Side-chain replacements in an antibody Fv against a Microbotryum protein

The surface that this antibody Fv covered on the Microbotryum protein BZ3500_MvSof-1268-A1-R1_Chr1-3g01718 was mostly helical. The heavy-chain loops faced a stretch rich in glutamate, while the light-chain loops lay along a mixture of charged and nonpolar residues. All structures and binding effects described here were computed, not measured.

Target sequence: MLMGSLDCLSHGLKLPATAQLVYCSGQIHSENGPGGTVVVQGSTADKTKMIIGNLEKVLKAGGSSLTQLVKVNIYITSFDFFGEMNEIYNELIPNPKPPRTCVCVKDLPFGAQIEIECTGWTED

Starting Fv: VH: QVQLQQSGAELAKPGASVNLSCKASGYTFTSHYLHWVKQRPGQGLEWIGYINTGKGYISYNQQFKDKATLTADKSSSTAYMQLSRLTYEDSSVYYCARKLKSSTGPPSPIDVWGTGTTVTVSS VL: DVLMTQIPLSLPVSLGDQASISCRSSQNLTLSEILKSLEWYLQKPGQSPKLLIYKISNRASGVPDRFSGSGSGTDFTLKISRVEAEDLGVYYCFQGLFTPYTFGSGTKLEIK

Here is the predicted structure of the unmutated complex.
């Protein structure tokens, strides 16, 4: 289990029965181009920003937002990335922070170092 | 009311180190970020790095990773930058600058700059 | 590194003129709401830089409405509708999105 601070997560969240859920696919630090998916080069901070920006786009398409997160799952390929990733996460994810899990995995698609998936909520 | 008061001019020899200070007042020192910026005489601005003064996290421009060391003292509301192994190219004005940490939205800009500290490296 | 190119490098004006300063970035600075970062600073002679515009078009507190910012993608503009003597100095664009954070080379606004 990762060294999460209380500043980066809540222990739980409860929703009213009328809430709708928006399930987002995991996002990596990539962008789409004419030749397909390209992994963005740069610092761990830049990669984290790109990922959270990609999640924002998906949430907005579902009528949700970064202020309406239910759960966040973070996958990294080394804990060397955790501190820098977490700093940017805490900057970009609004308070109150959603429940969060972070685990280290062997590999991610396209050689990515970080992948983040989330679930958002919205109301009718 | 928000002020970043920087230490006075430094005269140093090549190979020495200097410690620059930036004392904050008028806001909660530990809730935001402090950036450091270099300006060589007659030239533009160059970002050195920042420190999260509450959590202690530090980000450096790779060009300055072995030159600058950022620290902060919460009890005195003062941030420090040590410049090591000084060369003539380190002669510059150095600014500290605050970046607000937004509680409800996207990051805010660097909004308040310090008074600047002139470092002169001379044999 | 994100290259920030300012045009012009020197902009001589008469007081009361409209002035326009261009900033071009080597990467898109408006990819999404949170991936949106472009600031303008003014540094008057002998002074520290001062924030004028943040997030492309928002005026900082106390900045006169004769200053306006616009742009998207990689192309950004600062306009001054009627230049006053207090507006003279060097203007810098800045991106704080991708590390290392970078400034433009500066545009000196000066009297003809």
């Amino acid at each position: 289990m990762l060294m999460g601070s209380l500043d980066c997560l809540s222990h739980g969240l409860k929703l009213p029965a009328t809430a709708q859920l928006v399930y987002c696919s995991g996002q990596i630090h990539s962008e789409n181009g004419p030749g397909g998916t390209v992994v963005v080069q740069g610092s761990t901070a830049d990669k984290t920003k790109m990922i959270i920006g990609n999640l924002e786009k998906v949430l907005k398409a579902g009528g949700s937002s970064l202020t309406q997160l239910v759960k966040v799952n973070i996958y990294i390929t080394s804990f060397d990335f955790f501190g820098e990733m977490n700093e940017i996460y805490n900057e970009l994810i609004p308070n109150p922070k959603p429940p969060r899990t972070c685990v280290c995995v062997k590999d991610l698609p396209f050689g990515a170092q970080i992948e983040i998936e989330c679930t958002g909520w919205t109301e009718d | 009311q928000v002020q970043l008061q920087q230490s006075g001019a430094e005269l140093a020899k090549p190979g020495a180190s200097v410690n620059l200070s930036c004392k904050a007042s008028g806001y909660t020192f530990t809730s935001h970020y402090l950036h450091w910026v270099k300006q060589r005489p007659g030239q533009g601005l160059e970002w050195i790095g920042y420190i999260n003064t509450g959590k202690g996290y530090i980000s450096y421009n790779q060009q300055f990773k072995d030159k600058a060391t950022l620290t902060a003292d919460k009890s005195s509301s003062t941030a420090y930058m040590q410049l090591s192994r000084l060369t003539y190219e380190d002669s510059s004005v150095y600014y500290c600058a605050r970046k607000l940490k937004s509680s409800t939205g996207p990051p805010s800009p660097i909004d308040v700059w310090g008074t600047g500290t002139t470092v002169t490296v001379s044999s | 590194d994100v290259l920030m190119t300012q045009i012009p490098l020197s902009l001589p004006v008469s007081l009361g003129d409209q002035a326009s300063i261009s900033c071009r970035s080597s990467q898109n600075l408006t990819l999404s709401e949170i991936l949106k970062s472009l600031e303008w600073y003014l540094q008057k002679p002998g002074q520290s830089p001062k924030l004028l515009i943040y997030k492309i078009s928002n005026r900082a507190s106390g900045v006169p409405d004769r200053f306006s910012g616009s742009g998207s993608g990689t192309d950004f503009t600062l306009k001054i509708s009627r230049v006053e003597a207090e507006d003279l100095g060097v203007y810098y664009c800045f991106q704080g999105l991708f590390t290392p954070y970078t400034f433009g080379s500066g545009t000196k606004l000066e009297i003809k």

Numbering is sequential along each chain, not by an antibody convention. Each trial was made on the best design so far, called the template, and compared with it.

1. Light-chain F98->W in CDR-L3 was expected to enhance affinity. The phenylalanine had rested against target D46, and the tryptophan kept that contact while also reaching target M50. The larger ring probably helped by covering more of the helix, including a nonpolar methionine. This variant became the template.

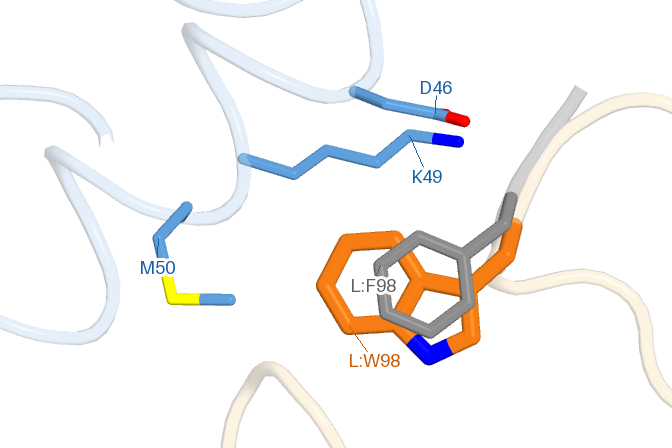
Light-chain F98->W beside target D46, K49 and M50, with the old side chain gray, the new one orange and target residues blue. Each close-up shows one of several predicted models, with close polar atoms joined by dashes; some don't hold up in repeat predictions, and the text doesn't count them.

2. With light-chain E33->K and W98->R, predicted binding was greatly reduced. E33, in CDR-L1, had only grazed target E56 and K60, while W98 had covered D46 and M50. The variant could not be placed reliably, so its contacts were unknown. Arginine might pair with an aspartate but would give up the broad aromatic face, and lysine might be repelled by K60. Neither replacement was kept.

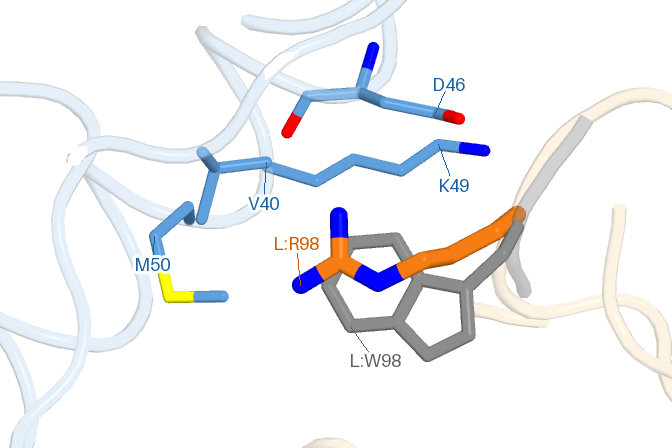
Light-chain W98->R near target D46, K49 and M50, with the variant laid onto the earlier pose.

3. Heavy-chain Y50->N and P107->G, combined with light-chain L97->I and Y101->F, ranked far worse and gave no dependable model of the complex. The two heavy-chain residues had made only marginal contact. In CDR-L3, however, both the L97 backbone and Y101 had hydrogen-bonded to target K49. Phenylalanine lacks the hydroxyl for such a bond, and glycine may have loosened CDR-H3, but no single cause could be isolated. The template stood.

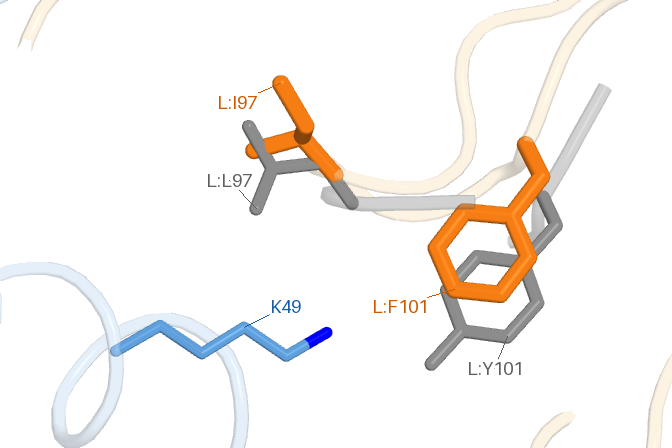
Light-chain L97->I and Y101->F beside target K49.

4. Heavy-chain Y57->F with light-chain I34->E, L35->F and W98->F was expected to hurt greatly, and the set was discarded. Y57 had lain against target E84 and E87, I34 against I52, G53, E56 and L66, and L35 against K49, M50 and G53. The new binding geometry was uncertain. Plausibly, glutamate at 34 was unsuited to nonpolar neighbors and the acidic E56, while phenylalanine at 35 crowded the helix.

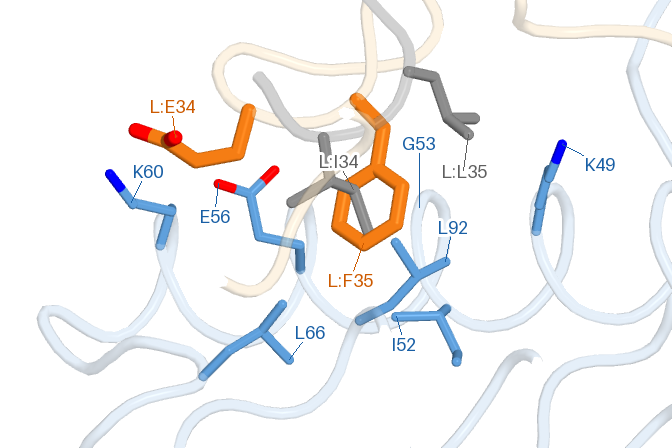
Light-chain L35->F and I34->E among target K49, I52, G53, E56 and L66.

5. On its own, heavy-chain Y57->Q in CDR-H2 ranked worse. The tyrosine had pressed against target E84 and E87, whereas glutamine merely brushed them and G83. Heavy-chain Y33 gained contact with E87 without making up the difference. A flat ring apparently covered the glutamate side chains better than a flexible amide, and Y57 was retained.

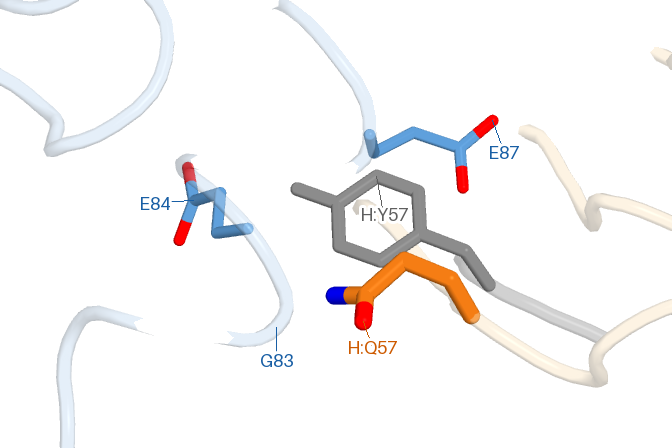
Heavy-chain Y57->Q near target G83, E84 and E87.

6. Heavy-chain N52->K and Y57->R together were expected to reduce affinity. Lysine exchanged the hydrogen bond and close contact of N52 with target E87 for a salt bridge, and arginine still lay against E84 and E87. Elsewhere, heavy-chain K99 lost its salt bridge to E91. Adding positive charge opposite an acidic surface was thus not enough, perhaps because long charged side chains are costly to immobilize and strip of water. The template was unchanged.

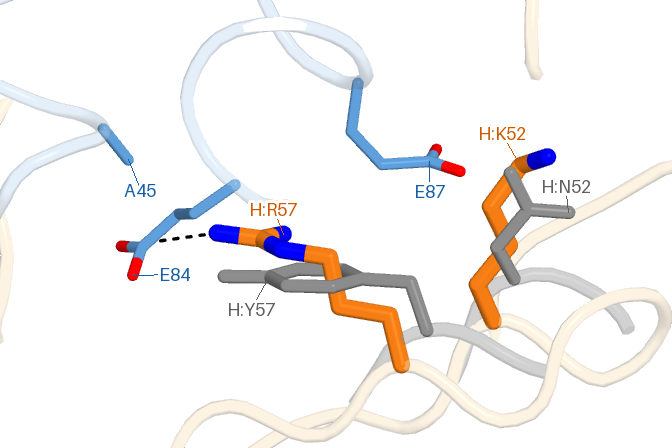
Heavy-chain Y57->R and N52->K facing target E84 and E87.

7. Predicted binding was improved by heavy-chain Y33->H in CDR-H1. Tyrosine had only skimmed target E87 and E91, but the smaller histidine hydrogen-bonded to E87. Heavy-chain Y57 gained contact with G83, and P106 with E91 and L92, although backbone hydrogen bonds from heavy-chain S103 to N95 and light-chain I34 to E56 disappeared. The benefit may have come from the new bond or from this wider resettling. H33 was carried forward.

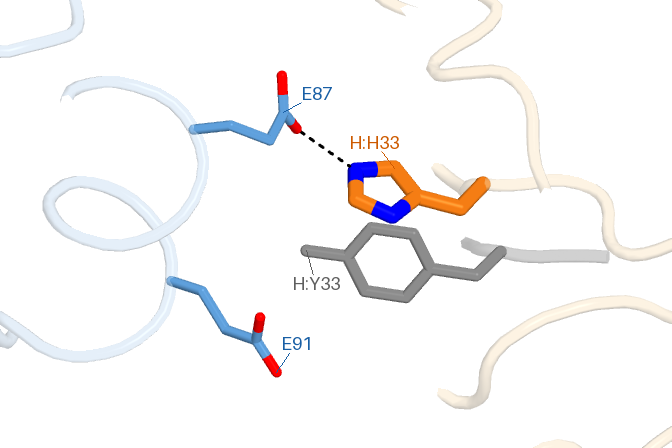
Heavy-chain Y33->H beside target E87 and E91.

8. The pairing of heavy-chain K55->S and light-chain W98->F ranked worse and was dropped. Serine gave up the lysine's salt bridge to target D7 and scarcely reached E87. Phenylalanine touched D46, as tryptophan had in this template. Heavy-chain P106 lost E91 and L92, while CDR-L1 gained contacts with E56 and K57. Trial 1 suggested that the smaller ring contributed to the decline, but the two effects were not separated.

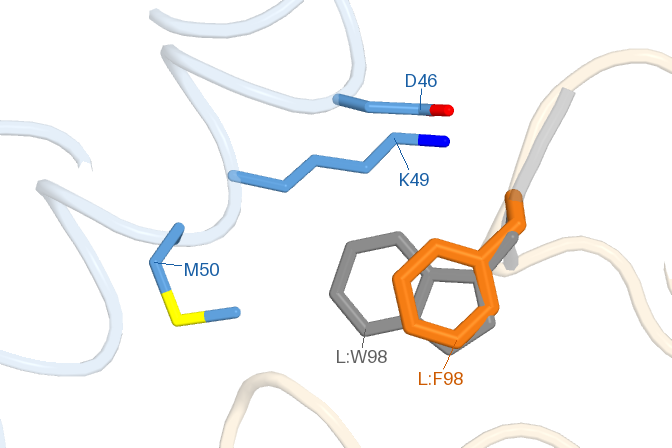
Light-chain W98->F near target D46, K49 and M50.

9. Heavy-chain Y57->S, K99->Y and S108->L with light-chain E33->D were expected to reduce affinity sharply. S57 hydrogen-bonded to target E87 but lacked the ring that had covered G83, E84 and E87. Y99 lost the salt bridge to E91, and L108 found no lasting partner. D33 gained a salt bridge to K60 and a backbone hydrogen bond to E56, but brought its charge close to that glutamate. The new polar contacts apparently could not offset the losses, and the template remained.

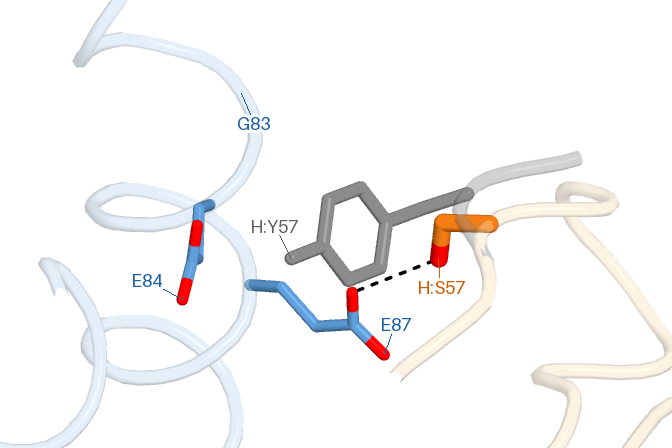
Heavy-chain Y57->S beside target G83, E84 and E87.

10. Predicted binding was much reduced for heavy-chain N52->D plus light-chain E33->N, and both were set aside. N52 had hydrogen-bonded to target E87, whereas E33 had been peripheral to E56 and K60. With no trustworthy structure for the variant, the likeliest explanation was chemical: aspartate replaced a hydrogen-bond donor with a negative charge facing a glutamate.

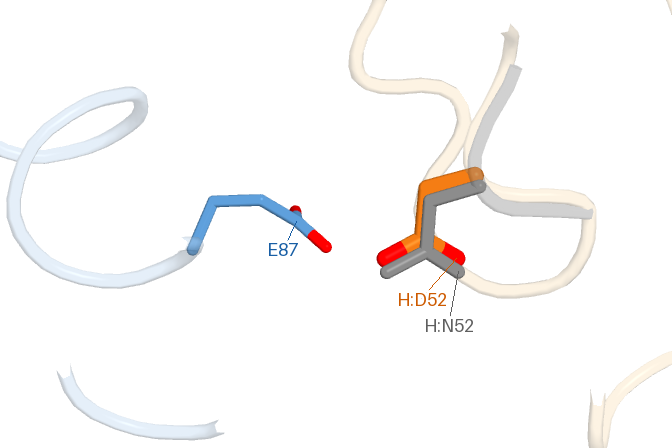
Heavy-chain N52->D near target E87, with the variant laid onto the earlier pose.

11. Heavy-chain K55->S together with light-chain I34->T was expected to help. S55 traded the salt bridge to target D7 for a hydrogen bond to E87. T34 gave up the isoleucine's contacts with I52, G53, L66 and L92, but bonded to E56 through both backbone and side chain. Heavy-chain Y57 gained a hydrogen bond to E84 and light-chain L31 settled against M50 and G53, while heavy-chain H33 lost its bond to E87. Short hydroxyl side chains seemed to suit these glutamates, although K55->S had also been in the lower-ranked pair of trial 8 and could not be credited alone. Both replacements entered the template.

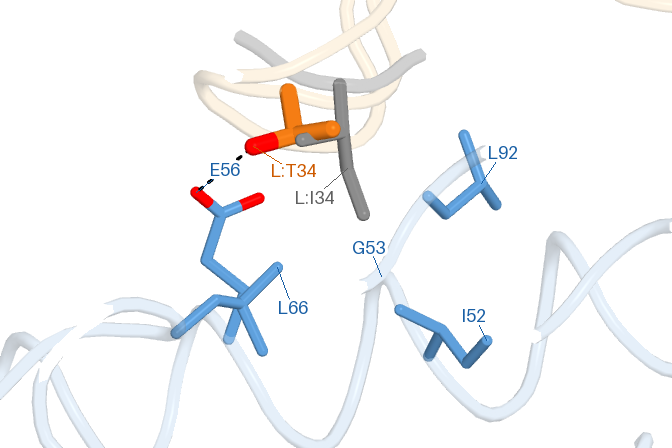
Light-chain I34->T among target I52, G53, E56, L66 and L92.

12. The combination of heavy-chain Y57->F and light-chain S32->Y, L35->F and T99->E ranked far worse, leaving the template in place. Y57, S32 and T99 had hydrogen-bonded to target E84, E56 and D46, respectively, and L35 had fitted against K49, G53 and L92. No reliable complex emerged. The set removed or displaced hydroxyls, added bulk near G53 and put an acid beside D46, any of which could have contributed.

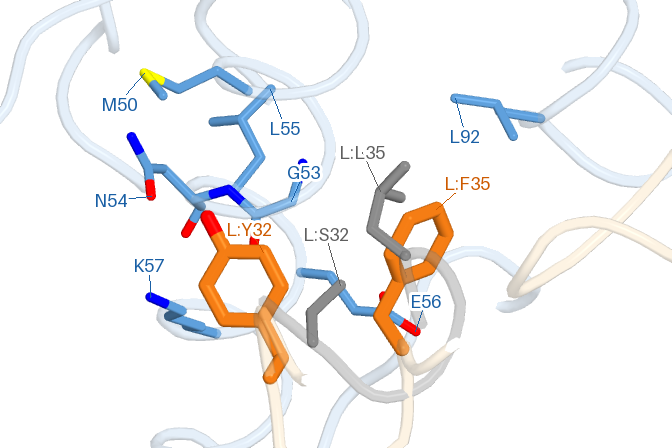
Light-chain L35->F and S32->Y near target G53, E56, K57 and L92, with the variant laid onto the earlier pose.

13. Heavy-chain S103->Y with light-chain S32->Y, W98->F and T99->D was expected to hurt severely and was not kept. S103 had been at the fringe, near target N95, while W98 had covered D46 and M50. The variant's placement was unresolved. As in trial 12, a large ring replaced the serine bonded to E56 and an acid replaced the threonine bonded to D46, suggesting crowding, repulsion or both.

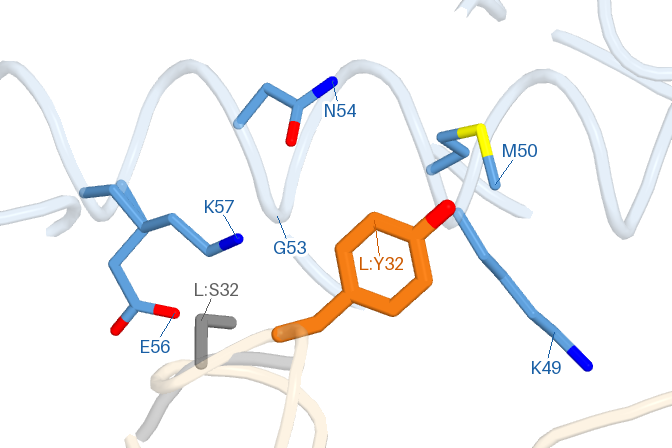
Light-chain S32->Y near target G53, N54, E56 and K57, with the variant laid onto the earlier pose.

14. Heavy-chain K99->Q, P107->L and I110->L with light-chain L31->Y were expected to enhance affinity. Y31 preserved the leucine's contacts with target M50, G53 and K57 and extended to N54, forming a hydrogen bond there. L107 reached L92, which the proline had not steadily touched, and heavy-chain P106 also gained contact with it. Q99 lost the salt bridge to E91, and position 110 made no lasting contact before or after. Broader coverage probably outweighed the lost charge pair, though individual contributions were unknown. All four were kept.

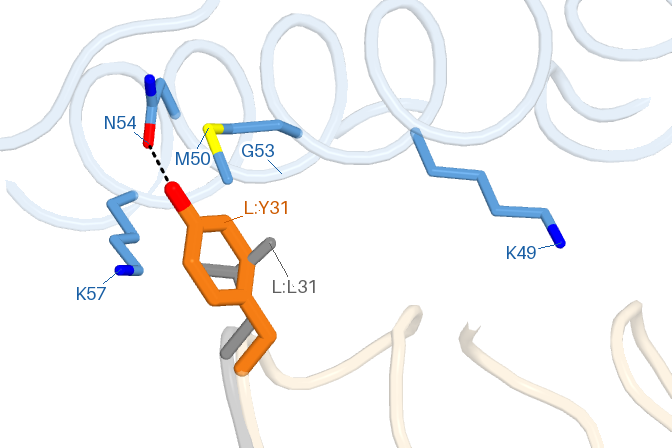
Light-chain L31->Y beside target M50, G53, N54 and K57.

The design from trial 14 was the best overall, ranking far better than the start with a confidently predicted interface. It carried heavy-chain Y33->H, K55->S, K99->Q, P107->L and I110->L, and light-chain L31->Y, I34->T and F98->W.

Final Fv: VH: QVQLQQSGAELAKPGASVNLSCKASGYTFTSHHLHWVKQRPGQGLEWIGYINTGSGYISYNQQFKDKATLTADKSSSTAYMQLSRLTYEDSSVYYCARQLKSSTGPLSPLDVWGTGTTVTVSS VL: DVLMTQIPLSLPVSLGDQASISCRSSQNLTYSETLKSLEWYLQKPGQSPKLLIYKISNRASGVPDRFSGSGSGTDFTLKISRVEAEDLGVYYCFQGLWTPYTFGSGTKLEIK

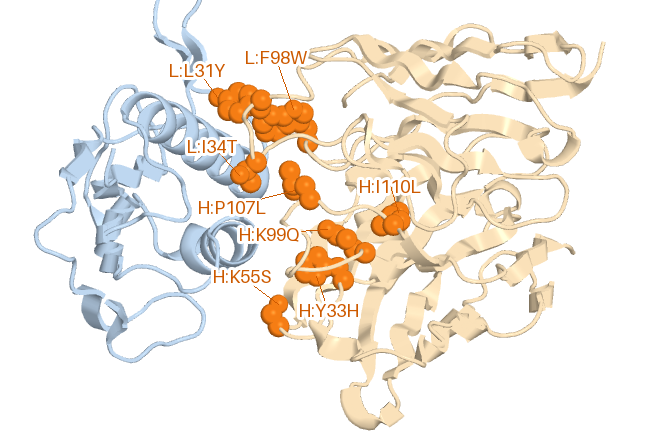
The final complex, with the target pale blue, the binder pale orange and side chains that differ from the start as orange spheres.

Against this target, the predictions favored neutral hydrogen-bond donors facing the acidic residues: heavy-chain N52 and S55 at E87, heavy-chain Y57 at E84, light-chain S32 and T34 at E56, and light-chain T99 at D46. They favored large rings at heavy-chain 57 and light-chain 31 and 98 to cover the helices, and histidine over tyrosine at heavy-chain 33. Aliphatic side chains at heavy-chain 106 and 107 and light-chain 35 met target L92, while light-chain Y101 and the L97 backbone held K49.

The predictions argued against acids at heavy-chain 52 or light-chain 34 and 99, bulky rings at light-chain 32 and 35, and adding positive charge simply because the surface is acidic. These cautions came from combined replacements and are less certain than the single-replacement preferences for heavy-chain H33 and Y57 and light-chain W98.